Fitting a helical minibinder to YebR

The starting design was an 80-residue minibinder whose first and third helices lay against the N-terminal region of YebR, a free methionine-(R)-sulfoxide reductase from Bacillota. All structures and outcomes here were predicted by computer, and none was tested in the lab.

Target sequence: MNEILIEQCKYLVDETLPNIANISNLIALLFHEMENINWLGFYICDEKNQECTLGPFQGKVACTRIPYRKGVVGTCAKTQETQRIEDVHKFAGHIACDCASNSEICIPLKKDGKLVAILDIDSFEFNNFSIEDQAILEKICEFFIPLF

Starting design: MSEARKAFNEKSLKTLDDLIAALPKDNPTGKEIAAAAEGLKKLIRENPETVDEHDVQQAVLDLFSAQSKLEDAMAEAANQ

Modelled complex:
């Protein structure tokens, strides 16, 4: 993944637009520019009910509600740490109903130390997301955090 | 001209300046991208109220994509 994607996000964000418009455009940009991905979007985190709900995304229809601890998304919500998974089929607690992905990355979005959302990206390829890709995506998440 | 349009034009011009500055100066593809960016800057400056914002936005994003492809190609060539 090229770091230029960060500059594209910086240019595309328009402070005069509603948050939903910026989120939608940024998701479309990422989904178009990133290689070998089949789903990219957000889950909205509810700490009180320990549940993630489907937010804005690009890709096929997805799971609407994901309990904390279930799947990669639920584990990311519980631990509040990035989950970079080389092979989702080897992941303990994998949710079989989500999609036909082989690798996945989930990055927690924390606002004032509190989990508000999770960026979830799935790939058809095994090991699609490198540690360098994670670092770039974590910087990109900084554009999304104030929008949630 | 509206404040929103003025802000958009200024952001686009600054972004294009930064993009041009980041391009390899002695690479033919880098020169082509820089020339296209300079052309877009001229279009914005000469037509500040009438240039289509979506056309400008898409053109800037496309120039970044071209820059990204150039950098990847140069990195791949350096590894061979």
């Amino acid at each position: 993944m090229n770091e230029i994607l960060i500059e594209q996000c910086k240019y595309l964000v328009d402070e005069t637009l509603p948050n939903i418009a910026n989120i939608s455009n940024l998701i479309a940009l990422l989904f178009h520019e990133m290689e070998n991905i089949n789903w990219l979007g957000f889950y909205i985190c509810d700490e009180k009910n320990q549940e993630c709900t489907l937010g804005p995304f690009q890709g096929k229809v997805a799971c609407t509600r994901i309990p904390y601890r279930k799947g990669v998304v639920g584990t990311c919500a519980k631990t509040q740490e990035t989950q970079r998974i080389e092979d989702v089929h080897k992941f303990a607690g994998h949710i079989a109903c989500d999609c036909a992905s082989n690798s996945e990355i989930c990055i927690p979005l924390k606002k004032d130390g509190k989990l508000v959302a999770i960026l979830d990206i799935d790939s058809f390829e095994f090991n699609n997301f490198s540690i360098e890709d994670q670092a770039i995506l974590e910087k990109i998440c900084e554009f999304f955090i104030p929008l949630f | 001209m509206s404040e929103a349009r003025k802000a958009f034009n200024e952001k686009s011009l600054k972004t294009l300046d930064d993009l041009i500055a980041a391009l390899p100066k002695d690479n033919p593809t880098g020169k082509e991208i820089a020339a296209a960016a300079e052309g877009l800057k001229k279009l914005i400056r000469e037509n500040p109220e009438t240039v289509d914002e979506h056309d400008v936005q898409q053109a800037v994003l496309d120039l970044f994509s071209a820059q990204s492809k150039l950098e990847d190609a140069m990195a791949e060539a350096a590894n061979q």

At one end of the interface, the binder's Lys11, Ser12, Thr15, Gln57 and Val60 surrounded the target's Tyr11. In the middle, binder residues Leu61, Phe64 and Ser65 met the target's Gln8. The following turns of helix 3 ran past the target's Ile4 and Asn2. Each step altered the working design, meaning the best binder so far, and only improvements were carried forward.

Step 1 made p.Ala75Lys in helix 3, where alanine had no lasting contact with the target. Computed binding went up, and the substitution was kept. The lysine found no steady partner either, so the contacts did not explain the gain.

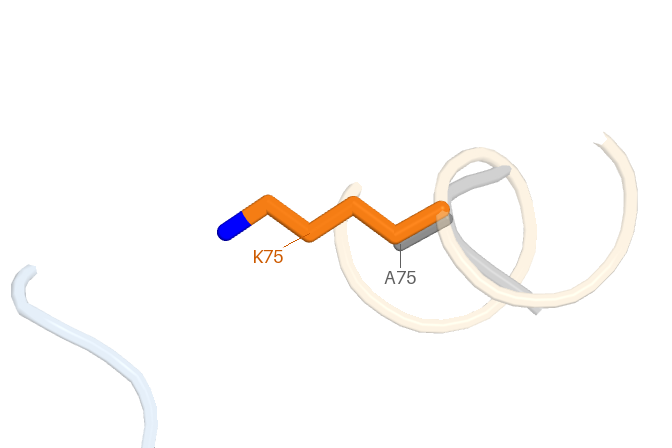
The site of p.Ala75Lys, with the old side chain gray and the new one orange; target residues, blue in other close-ups, are too distant to appear. Only one of the repeated predictions is pictured each time, with dashes for its possible hydrogen bonds; only those that persist from model to model count as bonds in the text.

Step 2 paired p.Lys11Arg with p.Phe64Trp. Lys11, in helix 1, had rested on the target's Tyr11 and hydrogen-bonded to the target backbone at Lys10, Tyr11 and Val13, while Phe64 had covered the target's Ile4, Glu7 and Gln8. Predicted affinity was far lower, and no reliable binding arrangement emerged. Either larger side chain may have been too bulky for its site.

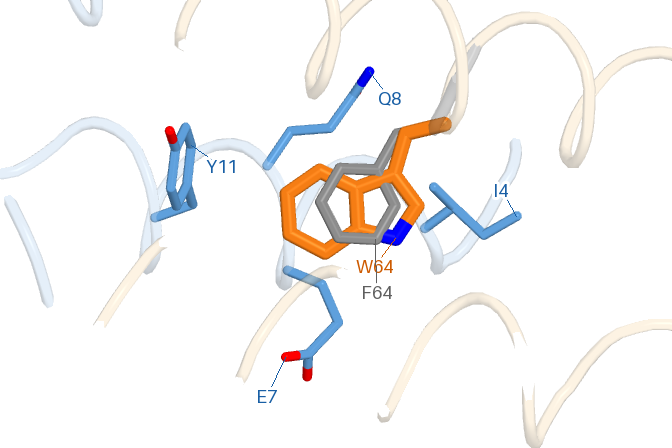
The p.Phe64Trp substitution beside target residues Ile4, Glu7, Gln8 and Tyr11.

Step 3 combined p.Pro28Glu, away from the interface in helix 2, with p.Glu71Asp, where glutamate had hydrogen-bonded to the target's Asn2 and touched its Ile4. Predicted affinity came out higher, and both joined the working design. Asp71 kept only the hydrogen bond, and Glu28 made no steady contact. Removing a proline may have stabilized helix 2, though neither substitution was tested alone.

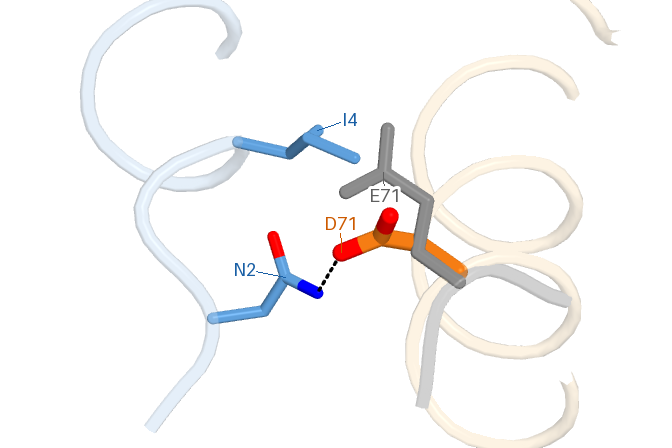
The p.Glu71Asp substitution with target residues Asn2 and Ile4.

In step 4, p.Phe64Leu replaced the ring lying across the target's Ile4, Glu7 and Gln8. Computed binding went down sharply. Leucine missed Glu7, the binder's Ser65 lost its hydrogen bond to target Glu33, and its Gln67 left Ile4. New contacts from binder Ala4 to target Thr16 and binder Ser68 to target Asn2 did not compensate. The broad, flat ring probably seated the helix in a way that a branched side chain could not.

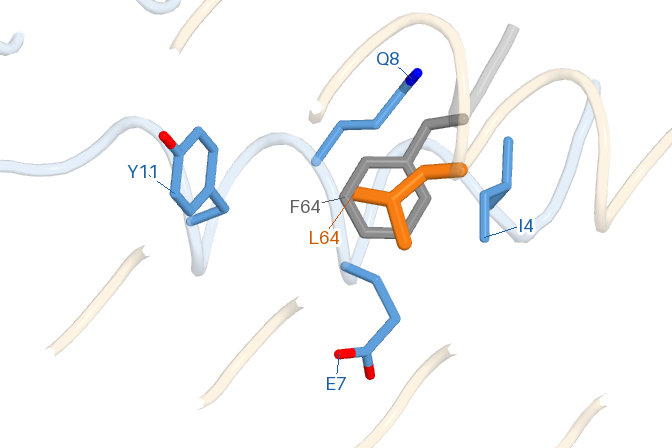
The p.Phe64Leu substitution facing target residues Ile4, Glu7, Gln8 and Tyr11.

Step 5, p.Glu10Lys, reversed a charge at a helix 1 position with no steady target contact. Predicted affinity was essentially unchanged, so the glutamate stayed. Lysine did not engage the target either, which may be why the charge mattered little.

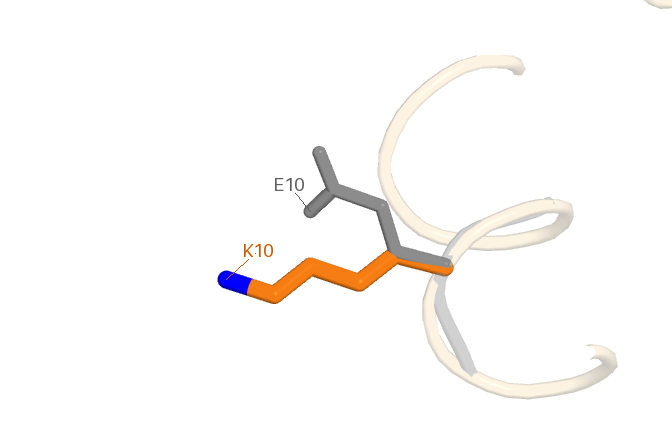
The site of p.Glu10Lys, with no target residue near enough to show.

Step 6 joined p.Phe64Leu to p.Ser68Arg, changing both the ring over the target's Ile4, Glu7 and Gln8 and a serine against its Asn2 and Ile4. Computed binding went down. Arg68 touched target residues Asn2, Ile4 and Leu5, hydrogen-bonded to Gln8 and formed a salt bridge with Glu33. However, Leu64 reached only Gln8, and the binder's Ser65 lost its bond to that residue. The added contacts apparently could not replace the original fit.

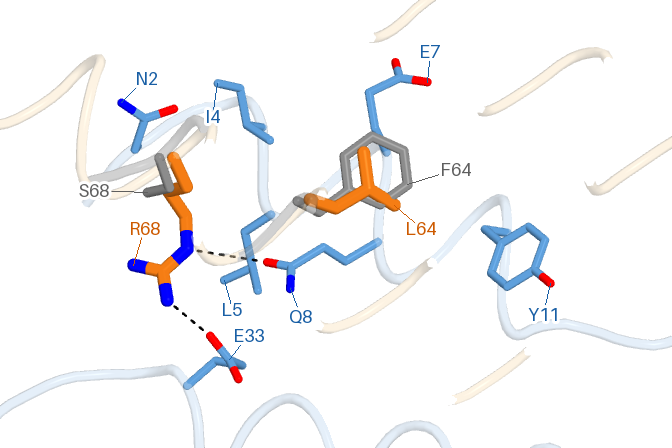
The p.Ser68Arg and p.Phe64Leu substitutions among target residues including Ile4, Gln8 and Glu33.

Step 7 tried p.Gln67Leu with p.Ser68Arg. Both old residues had touched the target's Ile4, and the serine also met its Asn2. The result was lower predicted affinity. Leu67 stayed on Ile4, the binder's Asp71 joined it, and Arg68 added bonds to the target's Gln8 and Glu33. These contacts offered no clear reason for the decline.

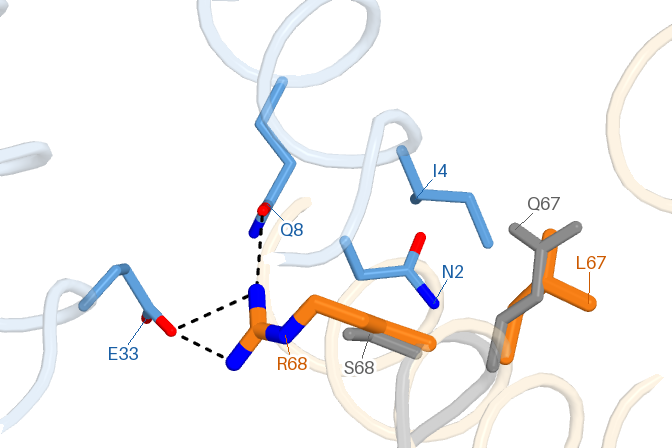
The p.Ser68Arg and p.Gln67Leu substitutions with target residues Asn2, Ile4, Gln8 and Glu33.

Step 8 brought p.Phe8His, at a helix 1 residue that only grazed the target's Tyr11, and p.Asp72Lys, at one that hydrogen-bonded to its Asn2. Computed binding went down. His8 remained marginal, while Lys72 traded Asn2 for a salt bridge with target Glu35. That may have been a poor exchange, since exposed salt bridges often contribute little, but the histidine could share the blame.

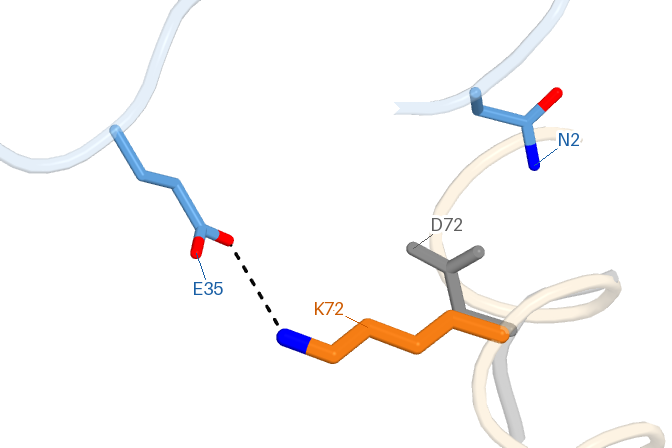
The p.Asp72Lys substitution near target residues Asn2 and Glu35.

In step 9, p.Ser68Arg and p.Asp72Lys replaced two neighbors of the target's Asn2. Predicted affinity was much lower. The new residues formed salt bridges with target Glu33 and Glu35, respectively, but neither held Asn2, and the binder's Leu61 and Ser65 let go of target Gln8. Reaching for the glutamates may have drawn helix 3 out of position.

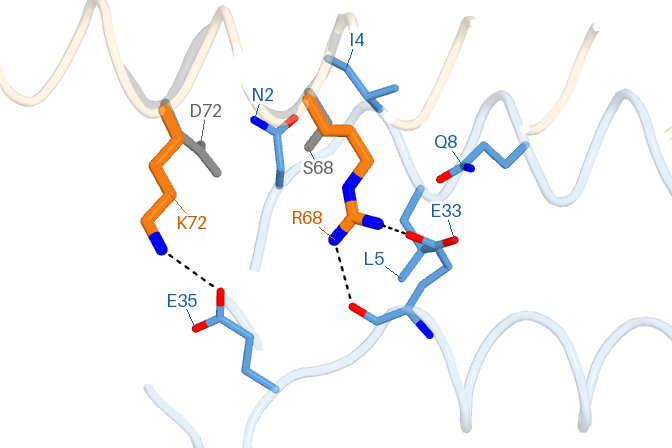
The p.Ser68Arg and p.Asp72Lys substitutions with target residues including Asn2, Gln8, Glu33 and Glu35.

Step 10 made p.Ser68Arg alone, replacing the small side chain against the target's Asn2 and Ile4. Computed binding went down. Arginine kept both contacts and paired with target Glu33, and some packing was gained nearby, but the hydrogen bonds from binder Leu61 and Ser65 to target Gln8 disappeared. A long side chain here seemed to disturb its neighbors.

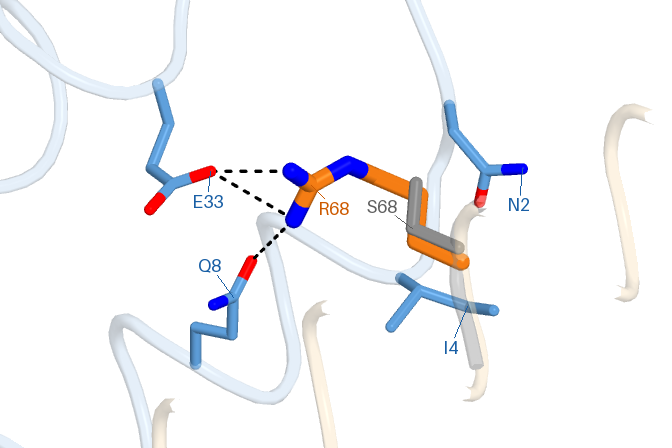
The p.Ser68Arg substitution beside target residues Asn2, Ile4, Gln8 and Glu33.

Step 11 introduced p.Thr15Met in helix 1, where threonine had leaned on the target's Tyr11. Predicted affinity was lower. Methionine retained Tyr11 and also reached target Glu7, so the contacts left the loss unexplained.

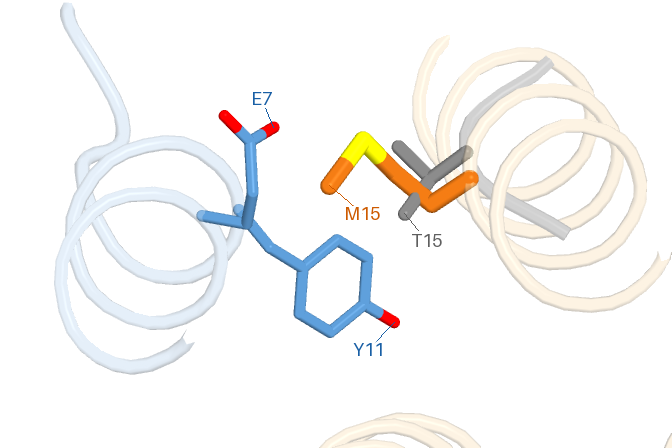
The p.Thr15Met substitution with target residues Glu7 and Tyr11.

Step 12 combined p.Ser68Thr and p.Asp72Ser. The serine had touched the target's Asn2 and Ile4, and the aspartate had hydrogen-bonded to Asn2. Computed binding went down for the pair. Thr68 missed Ile4, Ser72 scarcely reached Asn2, and binder Leu61 and Ser65 lost target Gln8. Despite new packing elsewhere, the thinner hydrogen-bond network was a likely cost.

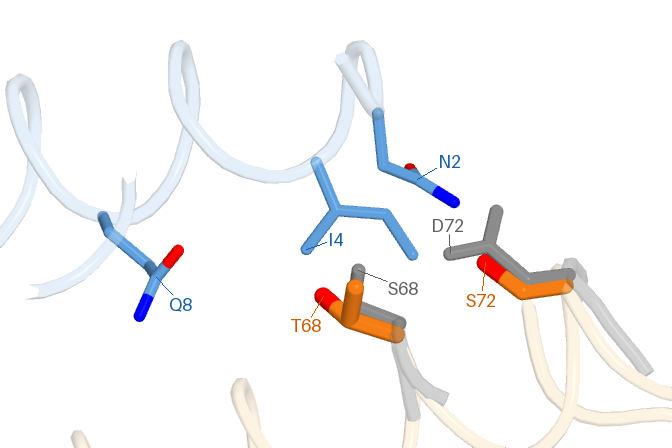
The p.Ser68Thr and p.Asp72Ser substitutions near target residues Asn2, Ile4 and Gln8.

With p.Phe64Lys and p.Ser68Asp, step 13 changed two residues that shared the target's Ile4. Predicted affinity was far lower, and the binder could not be placed with confidence. Losing the ring and putting charges beside a hydrophobic side chain were both plausible causes.

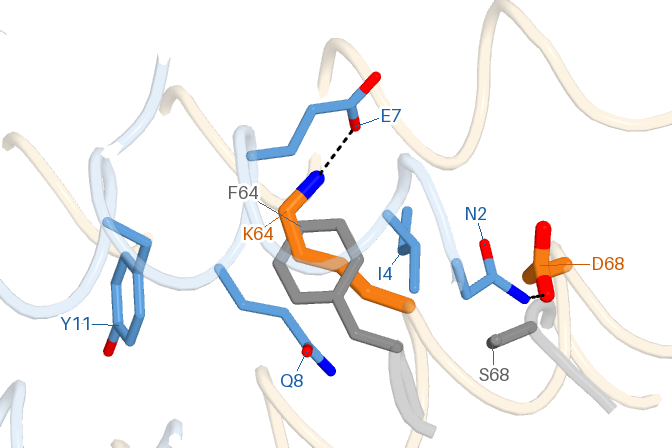
The p.Phe64Lys and p.Ser68Asp substitutions with target residues Asn2, Ile4, Glu7, Gln8 and Tyr11.

Step 14 made p.Leu61Lys and p.Ser65Leu. Leu61 had held the target's Gln8 through packing and a backbone hydrogen bond, and Ser65 had bonded to its Gln8 and Glu33. Computed binding went down steeply. Both replacements merely brushed Glu33, while binder Gln57 lost target Leu12 and binder Ser68 lost target Ile4. The pair probably dismantled the grip around Gln8, in part because leucine lacks serine's hydroxyl.

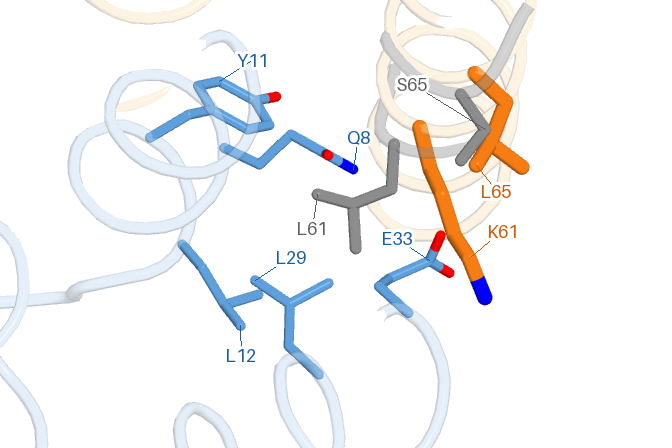
The p.Leu61Lys and p.Ser65Leu substitutions among target residues Gln8, Tyr11, Leu12, Leu29 and Glu33.

Step 15 applied p.Phe64Asn and p.Ser65Tyr to adjacent residues that both contacted the target's Gln8. Predicted affinity was much lower, with no dependable model of the complex. An aromatic ring at position 65 apparently could not stand in for one at 64, and may itself have crowded the site.

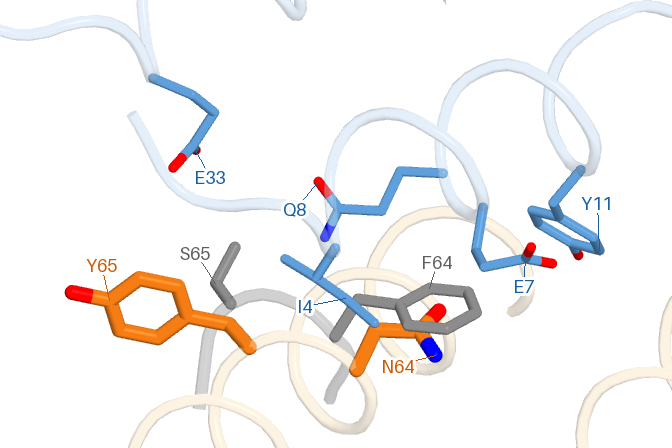
The p.Phe64Asn and p.Ser65Tyr substitutions facing target residues Ile4, Glu7, Gln8, Tyr11 and Glu33.

Step 16 paired p.Pro48Ala, in a loop with no steady target contact, with p.Asp71Leu, where aspartate had hydrogen-bonded to the target's Asn2. Computed binding went up, and the working design took both. Leu71 nestled against target Asn2 and Ile4, and the binder's Ser68 now hydrogen-bonded to Asn2 through both backbone and side chain. Covering Ile4 while Asn2 kept polar partners probably helped, although Ala48, still off the interface, may have contributed indirectly.

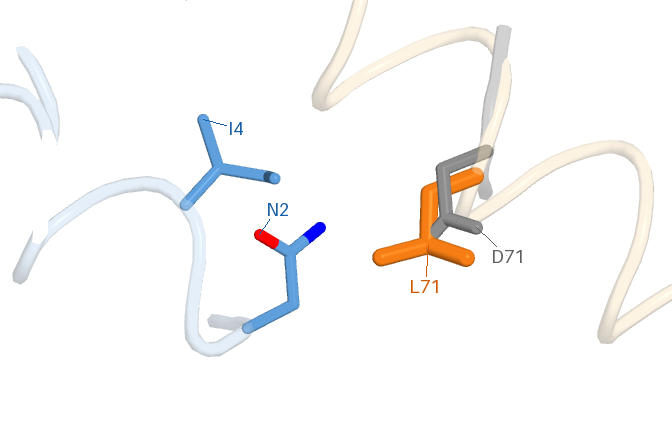
The p.Asp71Leu substitution beside target residues Asn2 and Ile4.

Step 17 tried p.Gln57Val and p.Phe64Arg. Gln57 had touched the target's Tyr11 and Leu12, and Phe64 by now spanned its Ile4, Glu7, Gln8 and Tyr11. Predicted affinity turned out far lower. Val57 lost Leu12, and Arg64 lost Tyr11 while forming a salt bridge with Glu7. Charge pairing seemed a poor substitute for the lost packing.

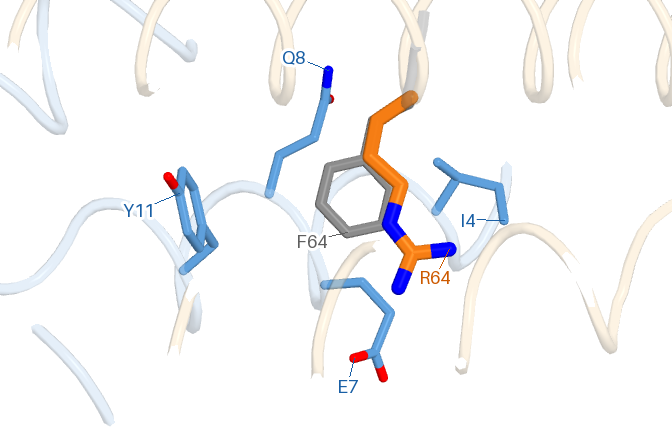
The p.Phe64Arg substitution with target residues Ile4, Glu7, Gln8 and Tyr11.

In step 18, p.Phe64Val and p.Leu71Lys replaced two hydrophobic residues resting on the target's Ile4. Computed binding went down a long way, and the binder's placement became uncertain. Valine was probably too short to cover the ring's footprint, though the lysine's share could not be separated.

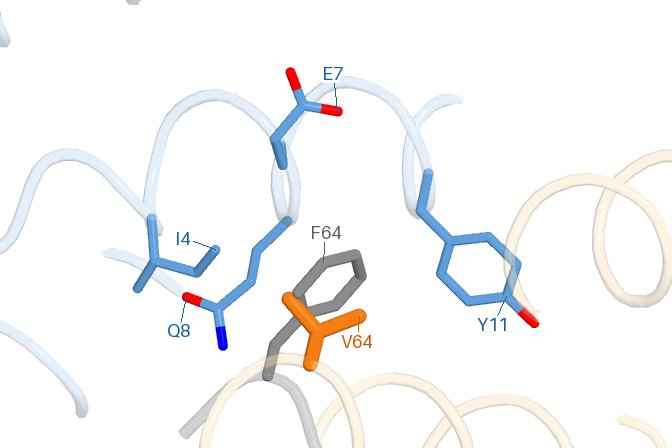
The p.Phe64Val substitution near target residues Ile4, Glu7, Gln8 and Tyr11.

Step 19 made p.Ser68Arg in the updated working design, where serine hydrogen-bonded to the target's Asn2 and touched its Ile4. This time predicted affinity was far lower. Arginine again paired with target Glu33, but the serine's hydrogen bonds were gone and binder Leu71 slipped off Asn2. The penalty may have exceeded that of step 10 because the serine now did more.

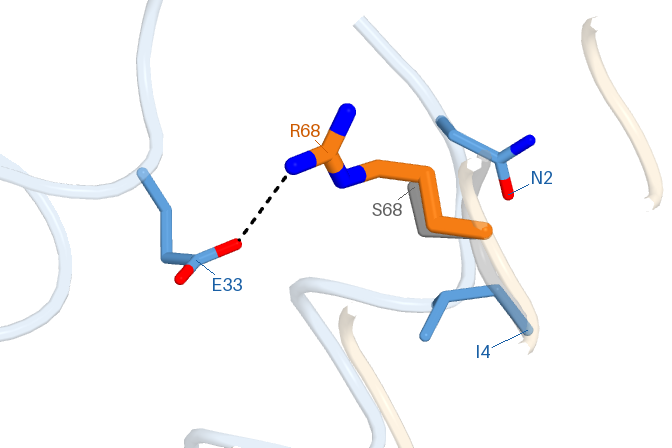
The p.Ser68Arg substitution with target residues Asn2, Ile4 and Glu33.

The best design overall came from step 16, carrying p.Pro28Glu, p.Pro48Ala, p.Glu71Leu (by way of aspartate) and p.Ala75Lys. Its predicted affinity was far higher than that of the start, and its interface was modelled with confidence.

Final design: MSEARKAFNEKSLKTLDDLIAALPKDNETGKEIAAAAEGLKKLIRENAETVDEHDVQQAVLDLFSAQSKLLDAMKEAANQ

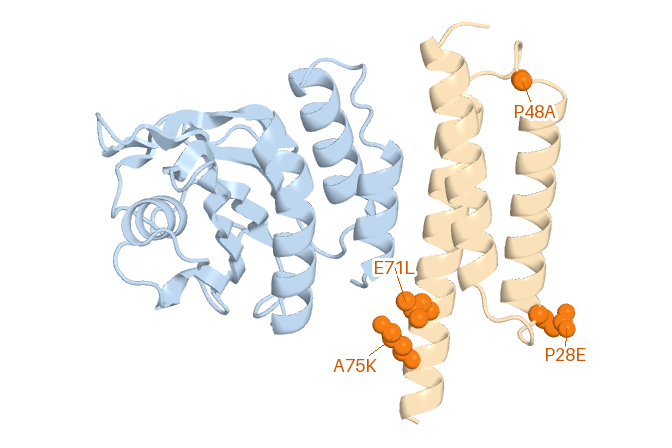
The final complex, with the target pale blue, the binder pale orange and the side chains that differ from the start shown as orange spheres.

The predictions favored a binder with phenylalanine at position 64, lying across the target's Ile4, Glu7, Gln8 and Tyr11. Every design without it had lower predicted affinity, although only leucine was tested alone. They also favored keeping the binder's Leu61 and Ser65 on target Gln8, and its Lys11, Ser12, Thr15, Gln57 and Val60 around target Tyr11, with the caveat that Ser12 and Val60 were never varied and most of the others changed only in pairs. Beside the target's Asn2 and Ile4, the preferred combination was a small, hydrogen-bonding Ser68, a hydrophobic Leu71 and a hydrogen-bond acceptor in Asp72. The changes to avoid were methionine at 15, arginine at 68, and giving up close packing or hydrogen bonds to reach the target's glutamates: every design that gained such a salt bridge had lower computed binding.